A tryptophan stands out on a helix of this target, a DUF982 domain-containing protein from Alphaproteobacteria. The site around it includes charged helical residues and a strand near the N-terminus, and the binder is a nanobody (VHH).

Target sequence: MTSNVTEADDSVWSSPVRVRVGYGFPETIHGPKEALEYLNWRWPVREGTYYLKALKECAACLQRKLPLERVRETFILASIEAKMLN

Starting nanobody: EVQLVESGGGLVQPGGSLRLSCAASGFTFSKYYMSWVRQAPGKGLEWIGRISDGGLTLYNPSLKSLVTISRDNSKNTLYLQMNSLRAEDTATYYCARLKLFVSDDGGYRFSPDYWGQGTTVTVSS

The predicted pose of the binder on its target:
Amino acid sequence: MTSNVTEADDSVWSSPVRVRVGYGFPETIHGPKEALEYLNWRWPVREGTYYLKALKECAACLQRKLPLERVRETFILASIEAKMLN
Amino acid sequence: EVQLVESGGGLVQPGGSLRLSCAASGFTFSKYYMSWVRQAPGKGLEWIGRISDGGLTLYNPSLKSLVTISRDNSKNTLYLQMNSLRAEDTATYYCARLKLFVSDDGGYRFSPDYWGQGTTVTVSS
């Protein structure tokens, strides 16, 4: 199965999302690009309905296929699911 | 014209510290992910890390304790702080501008589209 690959859009959310892994410092995630990287490299577990949805939606948003603020909502839900919302 | 100019390299003793700078021009620096990469003599390229437009960093795990990447968007400058330098850190250090590519399945990759000329760090007794 071959996935379509495109150059990512550079849009950011109007309001960033603050997240924190365990006892670490809070970090501010400004949009789908940073969210996608955080989901891939810094997320505490790589499972969960909203985690998987956030991965796909961030990528689709960067391909201009989904509204920017809908993806923010899904990222917030993934953050709650992982107990990371600050 | 996009330009990236590294500076701050030189001769340093083992255990020393160095801060490299990369001056960017010809593009909207604040909108781009940036990266540091190095190449030791006779070796291939080694990724050091990258920093998002908003300051989120990701490092090569083997180097994470030794380096800090930062940026000052008001000065169009990328920085690499290196501490506790060792002979194996002798290399030419490059900054690169990154483009991000994403796939339908949530995968992604960064691809450098512009590089600086590099600045050479020699760690020697």
């Amino acid at each position: 199965m071959t996935s379509n690959v495109t150059e990512a859009d550079d849009s950011v959310w109007s309001s960033p999302v603050r997240v924190r892994v365990g006892y670490g410092f809070p970090e501010t995630i400004h949009g789908p690009k940073e969210a996608l990287e955080y989901l891939n490299w810094r997320w505490p577990v790589r499972e969960g309905t909203y985690y998987l949805k956030a991965l796909k939606e961030c990528a689709a948003c960067l391909q201009r296929k989904l509204p920017l603020e809908r993806v923010r909502e899904t990222f917030i839900l993934a953050s709650i699911e992982a107990k990371m919302l600050n | 014209e996009v330009q990236l100019v590294e500076s701050g390299g030189g001769l340093v003793q083992p255990g020393g510290s160095l801060r490299l700078s990369c001056a960017a021009s010809g593009f909207t620096f604040s909108k781009y992910y940036m990266s540091w990469v190095r190449q030791a003599p006779g070796k291939g390229l080694e990724w050091i890390g990258r920093i998002s437009d908003g300051g989120l960093t990701l490092y090569n795990p083997s180097l994470k304790s030794l380096v800090t990447i930062s940026r000052d968007n008001s000065k169009n400058t990328l920085y690499l702080q290196m501490n506790s330098l060792r002979a194996e850190d002798t290399a030419t250090y490059y900054c690169a501008r990154l483009k991000l590519f994403v796939s339908d399945d949530g995968g992604y990759r960064f691809s450098p589209d512009y590089w600086g000329q590099g600045t050479t760090v020699t760690v020697s007794s």

Every structure and binding effect described here is computed, not measured. Numbering is sequential along each chain, with no antibody scheme.

That tryptophan is target W41. In the starting model, the nanobody's CDR2 lies along its helix, from target E34 to R42. CDR3 reaches the same helix and also pairs backbone to backbone with target N4, T6 and A8. Mutations are always in the nanobody, and each mutant is compared with its parent, the best design so far.

## Mutant 1

Binder Y33 rests against target K33, R50 forms a salt bridge with target E37, and S103 only grazes the site. What does Y33E+R50K+S103A do?

Result: It is predicted to diminish binding sharply, and no reliable complex emerges. Losing the ring or reshaping the salt bridge could be responsible, but the effects cannot be separated.

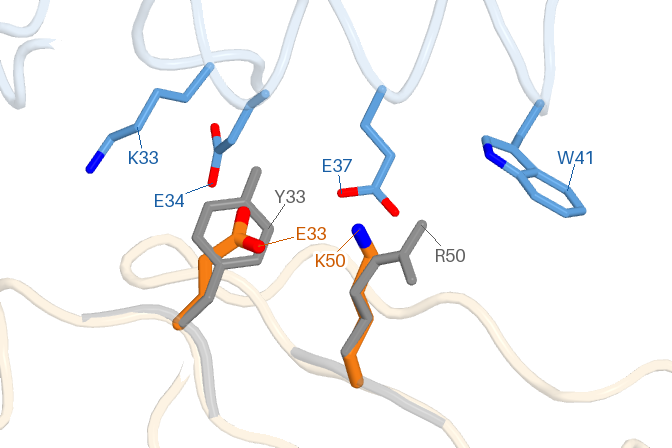
Y33E and R50K overlaid on the parent's pose, with old side chains gray, new ones orange, and target K33, E34, E37 and W41 blue. The close-ups each come from a single predicted structure, whose polar contacts are dashed; a bond that most other predictions lack is treated as absent in the text.

## Mutant 2

Binder L58 touches target W41, while K99 and D104 form salt bridges with target E7 and K65, respectively. How does L58F+K99Q+D104A fare?

Result: This mutant badly underperforms in silico and cannot be placed with confidence. Neutralizing the binder's side of both charge pairs is a plausible cause.

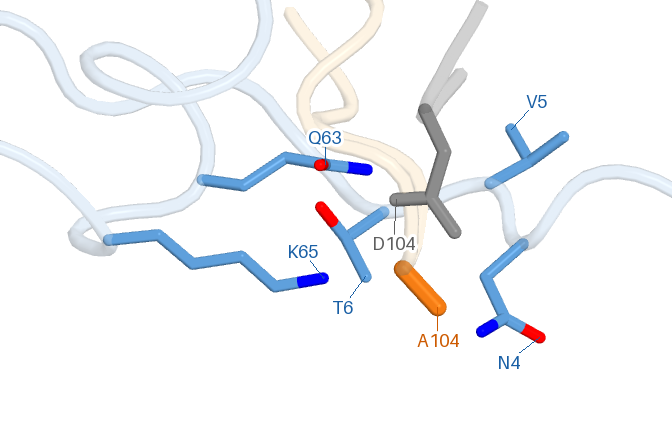
D104A on the parent's pose, near target N4, Q63 and K65.

## Mutant 3

Binder L58 meets target W41, L100 lies against target A8 and K33, and F110 covers target E37. What follows from L58I+L100R+F110R?

Result: Predicted binding is greatly diminished, with no dependable structure. The arginines put charge where hydrophobic side chains sat, and R100 may be repelled by target K33.

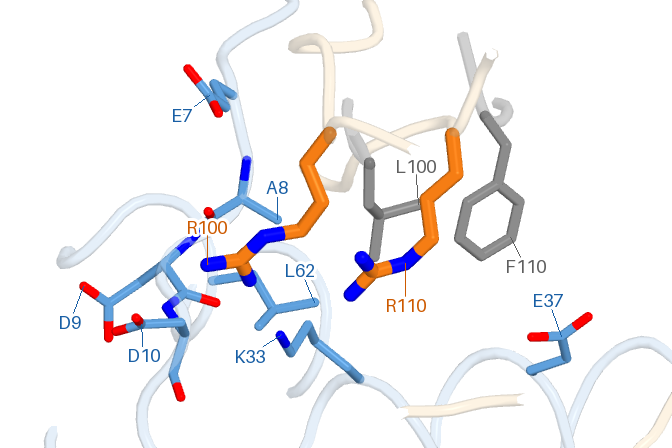
L100R and F110R on the parent's pose, with target A8, K33 and E37.

## Mutant 4

Binder Y33 leans on target K33, and L56 on target E34 and Y38. What is the effect of Y33V+L56T?

Result: The pair underperforms by a wide margin in silico, leaving the binding mode uncertain. These shorter, beta-branched side chains may not reach their partners.

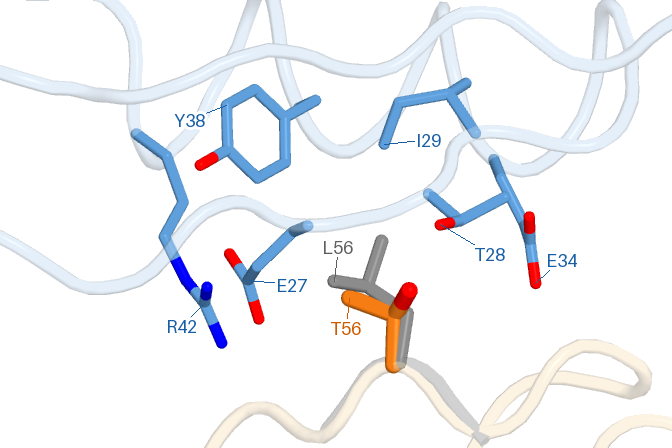
L56T on the parent's pose, beside target E34 and Y38.

## Mutant 5

Binder L56 contacts target E34 and Y38, L58 target W41, and F110 target E37. How does L56N+L58K+F110K compare with the parent?

Result: It is expected to diminish binding severely, and no convincing arrangement is found. Despite its charges, this helix probably needs nonpolar partners for its rings and side-chain stems.

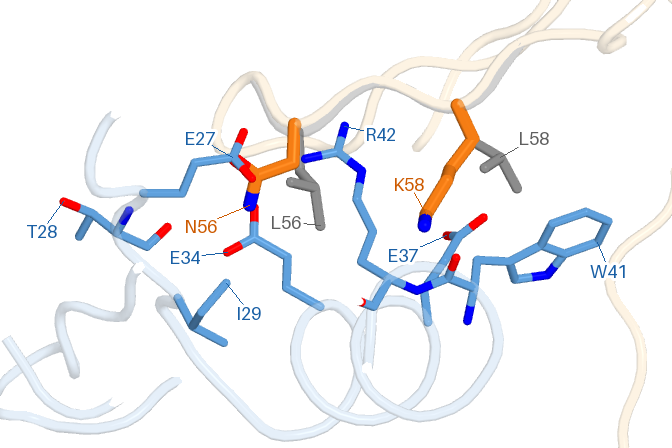
L56N and L58K on the parent's pose, facing target E34, E37 and W41.

## Mutant 6

Binder S103 only brushes target S3, N4, V5, A59 and Q63. Does S103E matter?

Result: Yes, it underperforms drastically in silico and yields no trustworthy complex. Serine's faint contacts do not explain this, though a longer, charged side chain might disturb the loop.

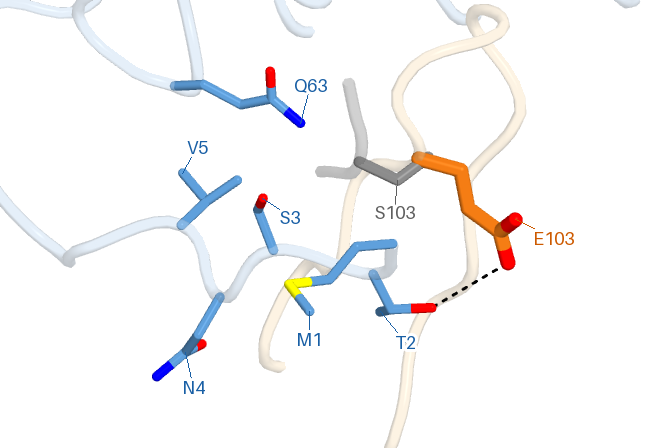
S103E with target S3, N4, V5 and Q63.

## Mutant 7

Binder R50 pairs with target E37. V102, next to the lightly engaged S103, bonds to the backbone of target T6 and nestles among target A8, L62 and Q63. What happens with R50N+V102P+S103H?

Result: Modelled binding is steeply diminished, and the placement is unreliable. Proline has no backbone NH for strand pairing and asparagine cannot form a salt bridge, so either could contribute, as could the bulky histidine.

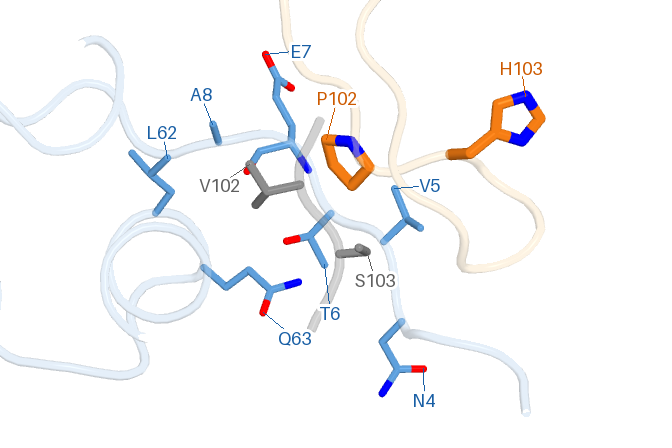
V102P and S103H on the parent's pose, near target T6, A8, L62 and Q63.

## Mutant 8

Binder K99 lies along target E7 and forms a salt bridge with it. What does K99I do alone?

Result: It is predicted to diminish binding greatly, with no well-defined complex. A long, positive side chain seems to suit this acidic neighbor far better than a branched hydrocarbon.

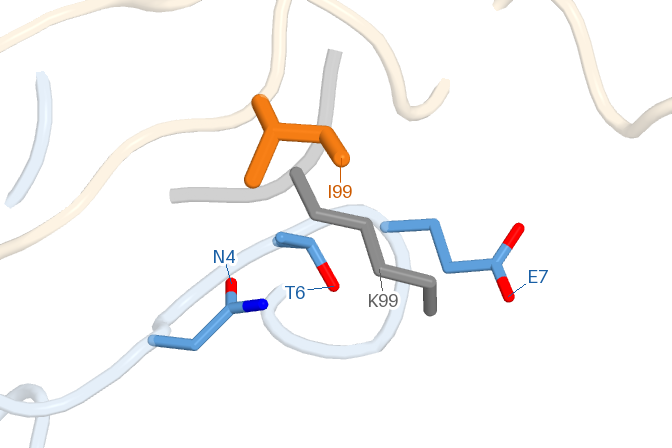
K99I beside target N4, T6 and E7.

## Mutant 9

The ring of binder Y33 sits against target K33. How does Y33R fare?

Result: Arginine heavily underperforms in silico, and the nanobody's position is unresolved. It likely trades favorable ring packing for repulsion from the target's lysine.

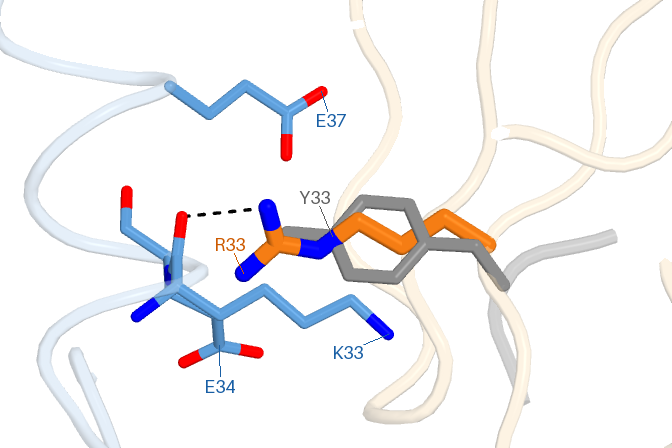
Y33R with target K33, E34 and E37.

## Mutant 10

Binder S52 hydrogen-bonds to target E34, and V102 fits against target A8, L62 and Q63. Y108 contacts target L36, E37 and N40 and bonds to target W41. What comes of S52N+V102W+Y108S?

Result: Computed binding is much diminished, without a credible structure. Tryptophan may crowd the valine's niche, while serine would give up the tyrosine's broad contact.

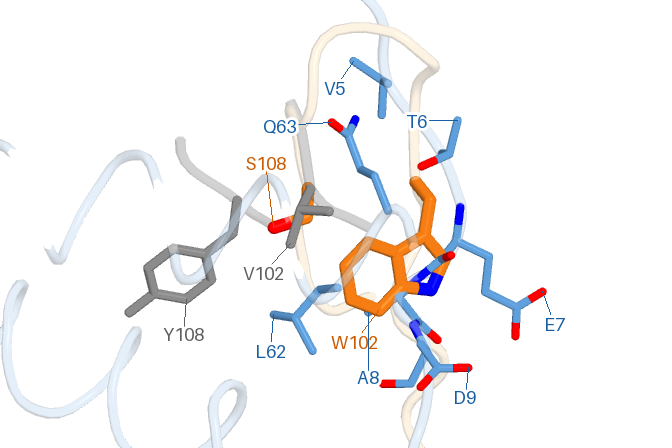
V102W and Y108S on the parent's pose, with target T6, A8, L62 and Q63.

## Mutant 11

Binder L58 rests on target W41. What does the isomer swap L58I do?

Result: It outperforms the starting design in silico and becomes the parent. I58 touches target E37 as well as W41. Binder framework residues W47 and P61 now meet target W41 too, and binder F101 gains target V5. The different branching may let the nanobody settle closer around the tryptophan. This also suggests that mutant 3 suffered from its arginines.

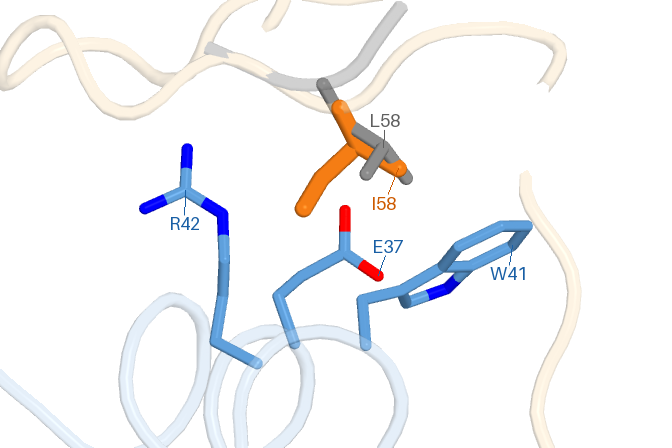
L58I next to target E37, W41 and R42.

## Mutant 12

In this parent, binder Y33 touches target K33 and bonds to the backbone of target E34. L100 contacts target A8 and K33, and F101 lies along target V5, T6 and E7. What does Y33W+L100F+F101L do?

Result: The combination is predicted to boost binding, and all three mutations carry forward. W33 spreads over target K33, E34 and E37. F100 keeps the leucine's contacts, including the backbone bond to target A8, and adds target L36 and L62. L101 retains target V5 and E7. Fuller hydrophobic packing at position 100 is a reasonable explanation, though no mutation is isolated.

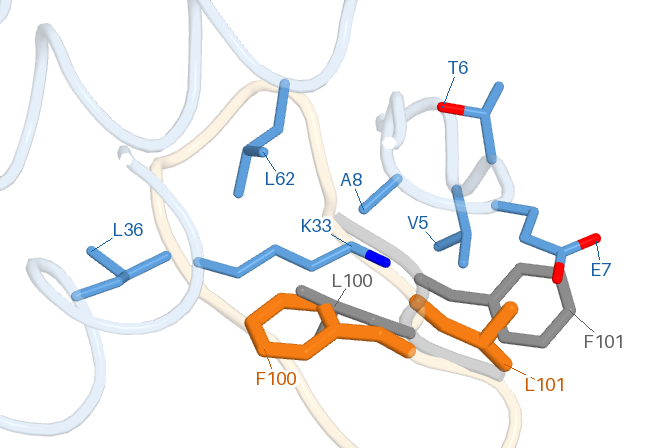
L100F and F101L among target V5, E7, A8, K33, L36 and L62.

## Mutant 13

Binder W33 covers target K33, E34 and E37, while P112 has no lasting contact with the target. How does W33Y+P112M compare?

Result: It outperforms the parent in silico and takes its place. The restored Y33 touches target K33 and E37, and M112 makes no consistent contact either. The contacts do not explain the gain, which could come from either mutation.

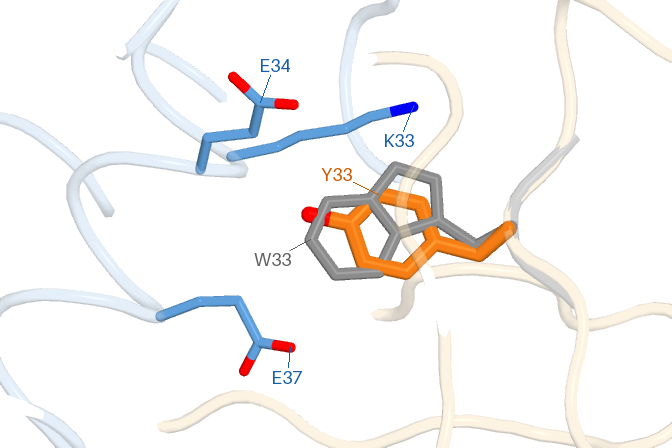
W33Y facing target K33, E34 and E37.

## Mutant 14

Binder Y33 meets target K33 and E37, and V102 sits among target A8, L62 and Q63. Y108 lies on target L36, E37 and N40, now hydrogen-bonding to that glutamate. What follows from Y33M+V102S+Y108R?

Result: Binding is predicted to diminish markedly, and no secure placement remains. Removing both rings and making position 102 polar probably costs too much packing.

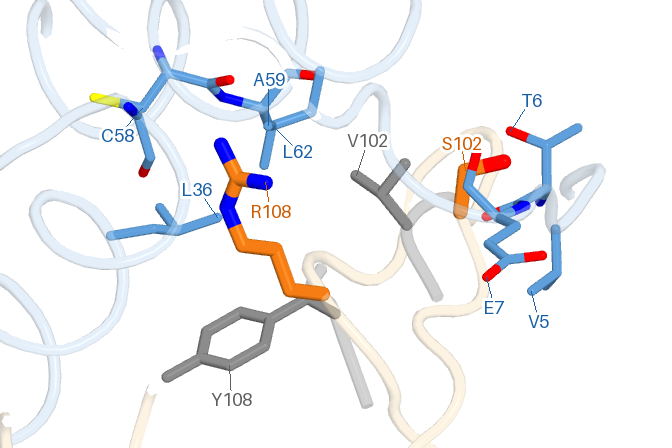
Y108R and V102S on the parent's pose, near target T6, L36 and L62.

## Mutant 15

Binder K99 contacts target E7, while D104 hydrogen-bonds to target N4 and Q63 and pairs with target K65. What happens with K99Y+D104L?

Result: The mutant strongly underperforms in silico, its binding mode uncertain. As in mutant 2, both charges are gone, which suggests that charge matching helps position CDR3.

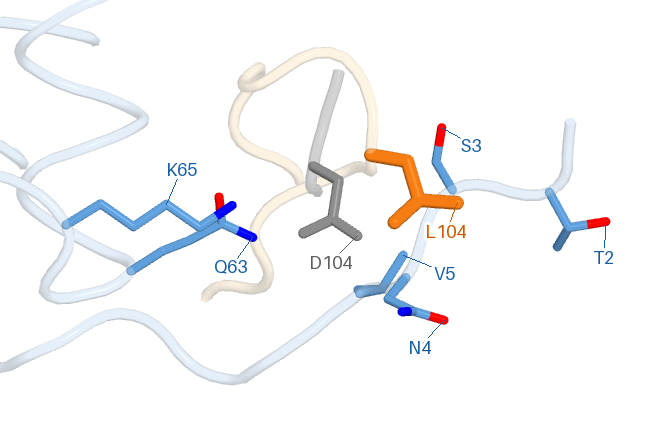
D104L on the parent's pose, beside target N4, Q63 and K65.

## Mutant 16

Binder I58 touches target W41, F100 reaches target A8, K33, L36 and L62, and L101 lies on target V5 and E7. How does I58P+F100L+L101F fare?

Result: Predicted binding is sharply diminished. P58 meets target E37 instead of W41. CDR3 slips along the strand, with L100 bonding to the backbone of target V5 instead of A8 and F101 moving to target T2 and N4. Binder T57, D104 and F110 also lose contacts. Since L100 and F101 sat in register earlier, the proline is a suspect, though untested alone.

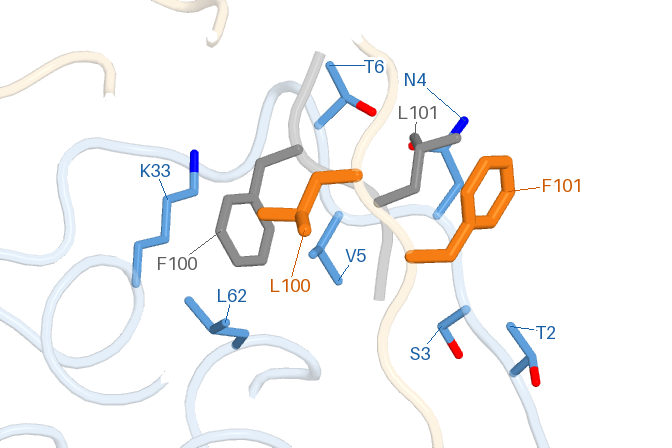
F100L and L101F with target T2, N4, V5, T6 and K33.

## Mutant 17

Binder V102 pairs with the backbone of target T6 and touches target A8, L62 and Q63. What does V102I do?

Result: Predicted binding is essentially unchanged, so the parent keeps valine. I102 adds target A59, and binder T57 gains a hydrogen bond to target R42. However, binder F100 loses target L36, and D104 loses its bonds to target Q63 and K65. The gains and losses may cancel.

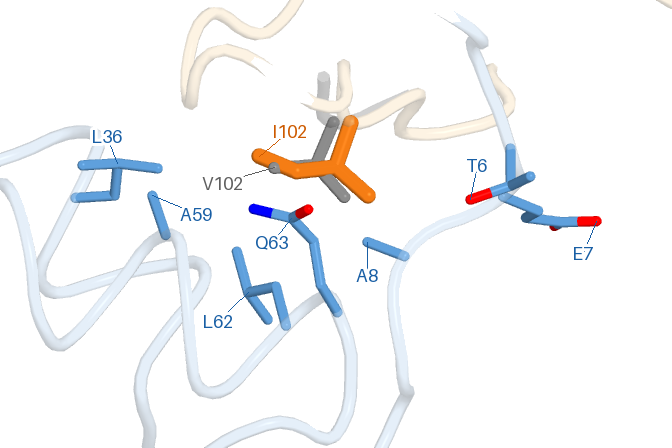
V102I among target T6, A8, A59, L62 and Q63.

## Mutant 18

Binder L56 rests on target E34 and Y38, while S103 skims target S3, N4, V5 and Q63. What comes of L56Q+S103R?

Result: In silico it underperforms by far, and the parent stays. Q56 keeps target Y38 but leaves E34 and bonds to the backbone of target T28, while R103 contacts target V5. Binder K31 and Y33 gain interactions, but W47 and I58 lose target W41, and T57 loses target R42. The new contacts apparently cannot repay the loosened hold around the tryptophan.

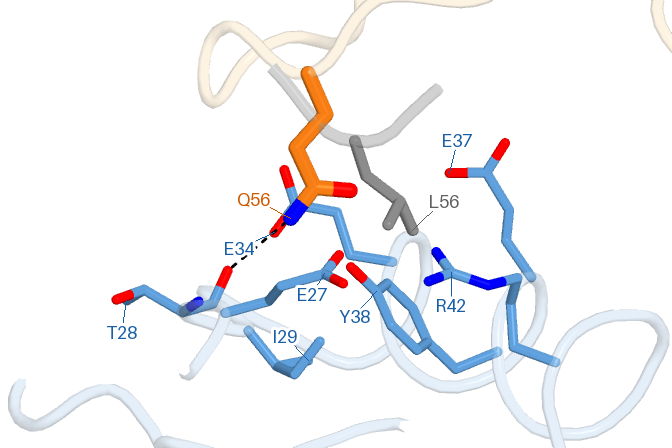
L56Q near target T28, E34, Y38 and R42.

## What the predictions favor

The best design is mutant 13, which far outperforms the start in silico and has a confidently modelled interface. It carries L58I+L100F+F101L+P112M.

Final nanobody: EVQLVESGGGLVQPGGSLRLSCAASGFTFSKYYMSWVRQAPGKGLEWIGRISDGGLTIYNPSLKSLVTISRDNSKNTLYLQMNSLRAEDTATYYCARLKFLVSDDGGYRFSMDYWGQGTTVTVSS

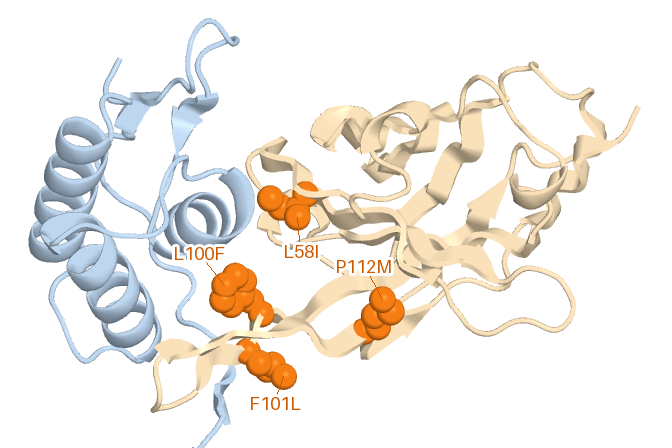
The final complex, with the target pale blue, the binder pale orange and side chains that differ from the start as orange spheres.

Along the helix, the predictions favor nonpolar packing with polar partners alongside. Binder I58, W47 and P61 surround target W41, and L56 covers target E34 and Y38. Aromatic rings at binder positions 33, 108 and 110 gather around target E37, which pairs with binder R50, while S52 hydrogen-bonds to target E34.

Along the strand, they favor a CDR3 held in register, with the backbones of binder positions 100, 102 and 104 bonded to target A8, T6 and N4. The preferred design has a large hydrophobe at 100, leucine at 101 and valine at 102, where isoleucine does about as well. These are accompanied by a positive K99 near target E7, a small serine at 103 and a negative D104 near target K65.

Single mutations argue against arginine at binder position 33, isoleucine at 99 and glutamate at 103. Combined mutations argue, less directly, against polar or charged replacements for the hydrophobic contacts, proline at 58 or 102, and removing the charge at 104. Overall, the predictions favor adding hydrophobic contact while preserving both the strand pairing and the hold on target W41.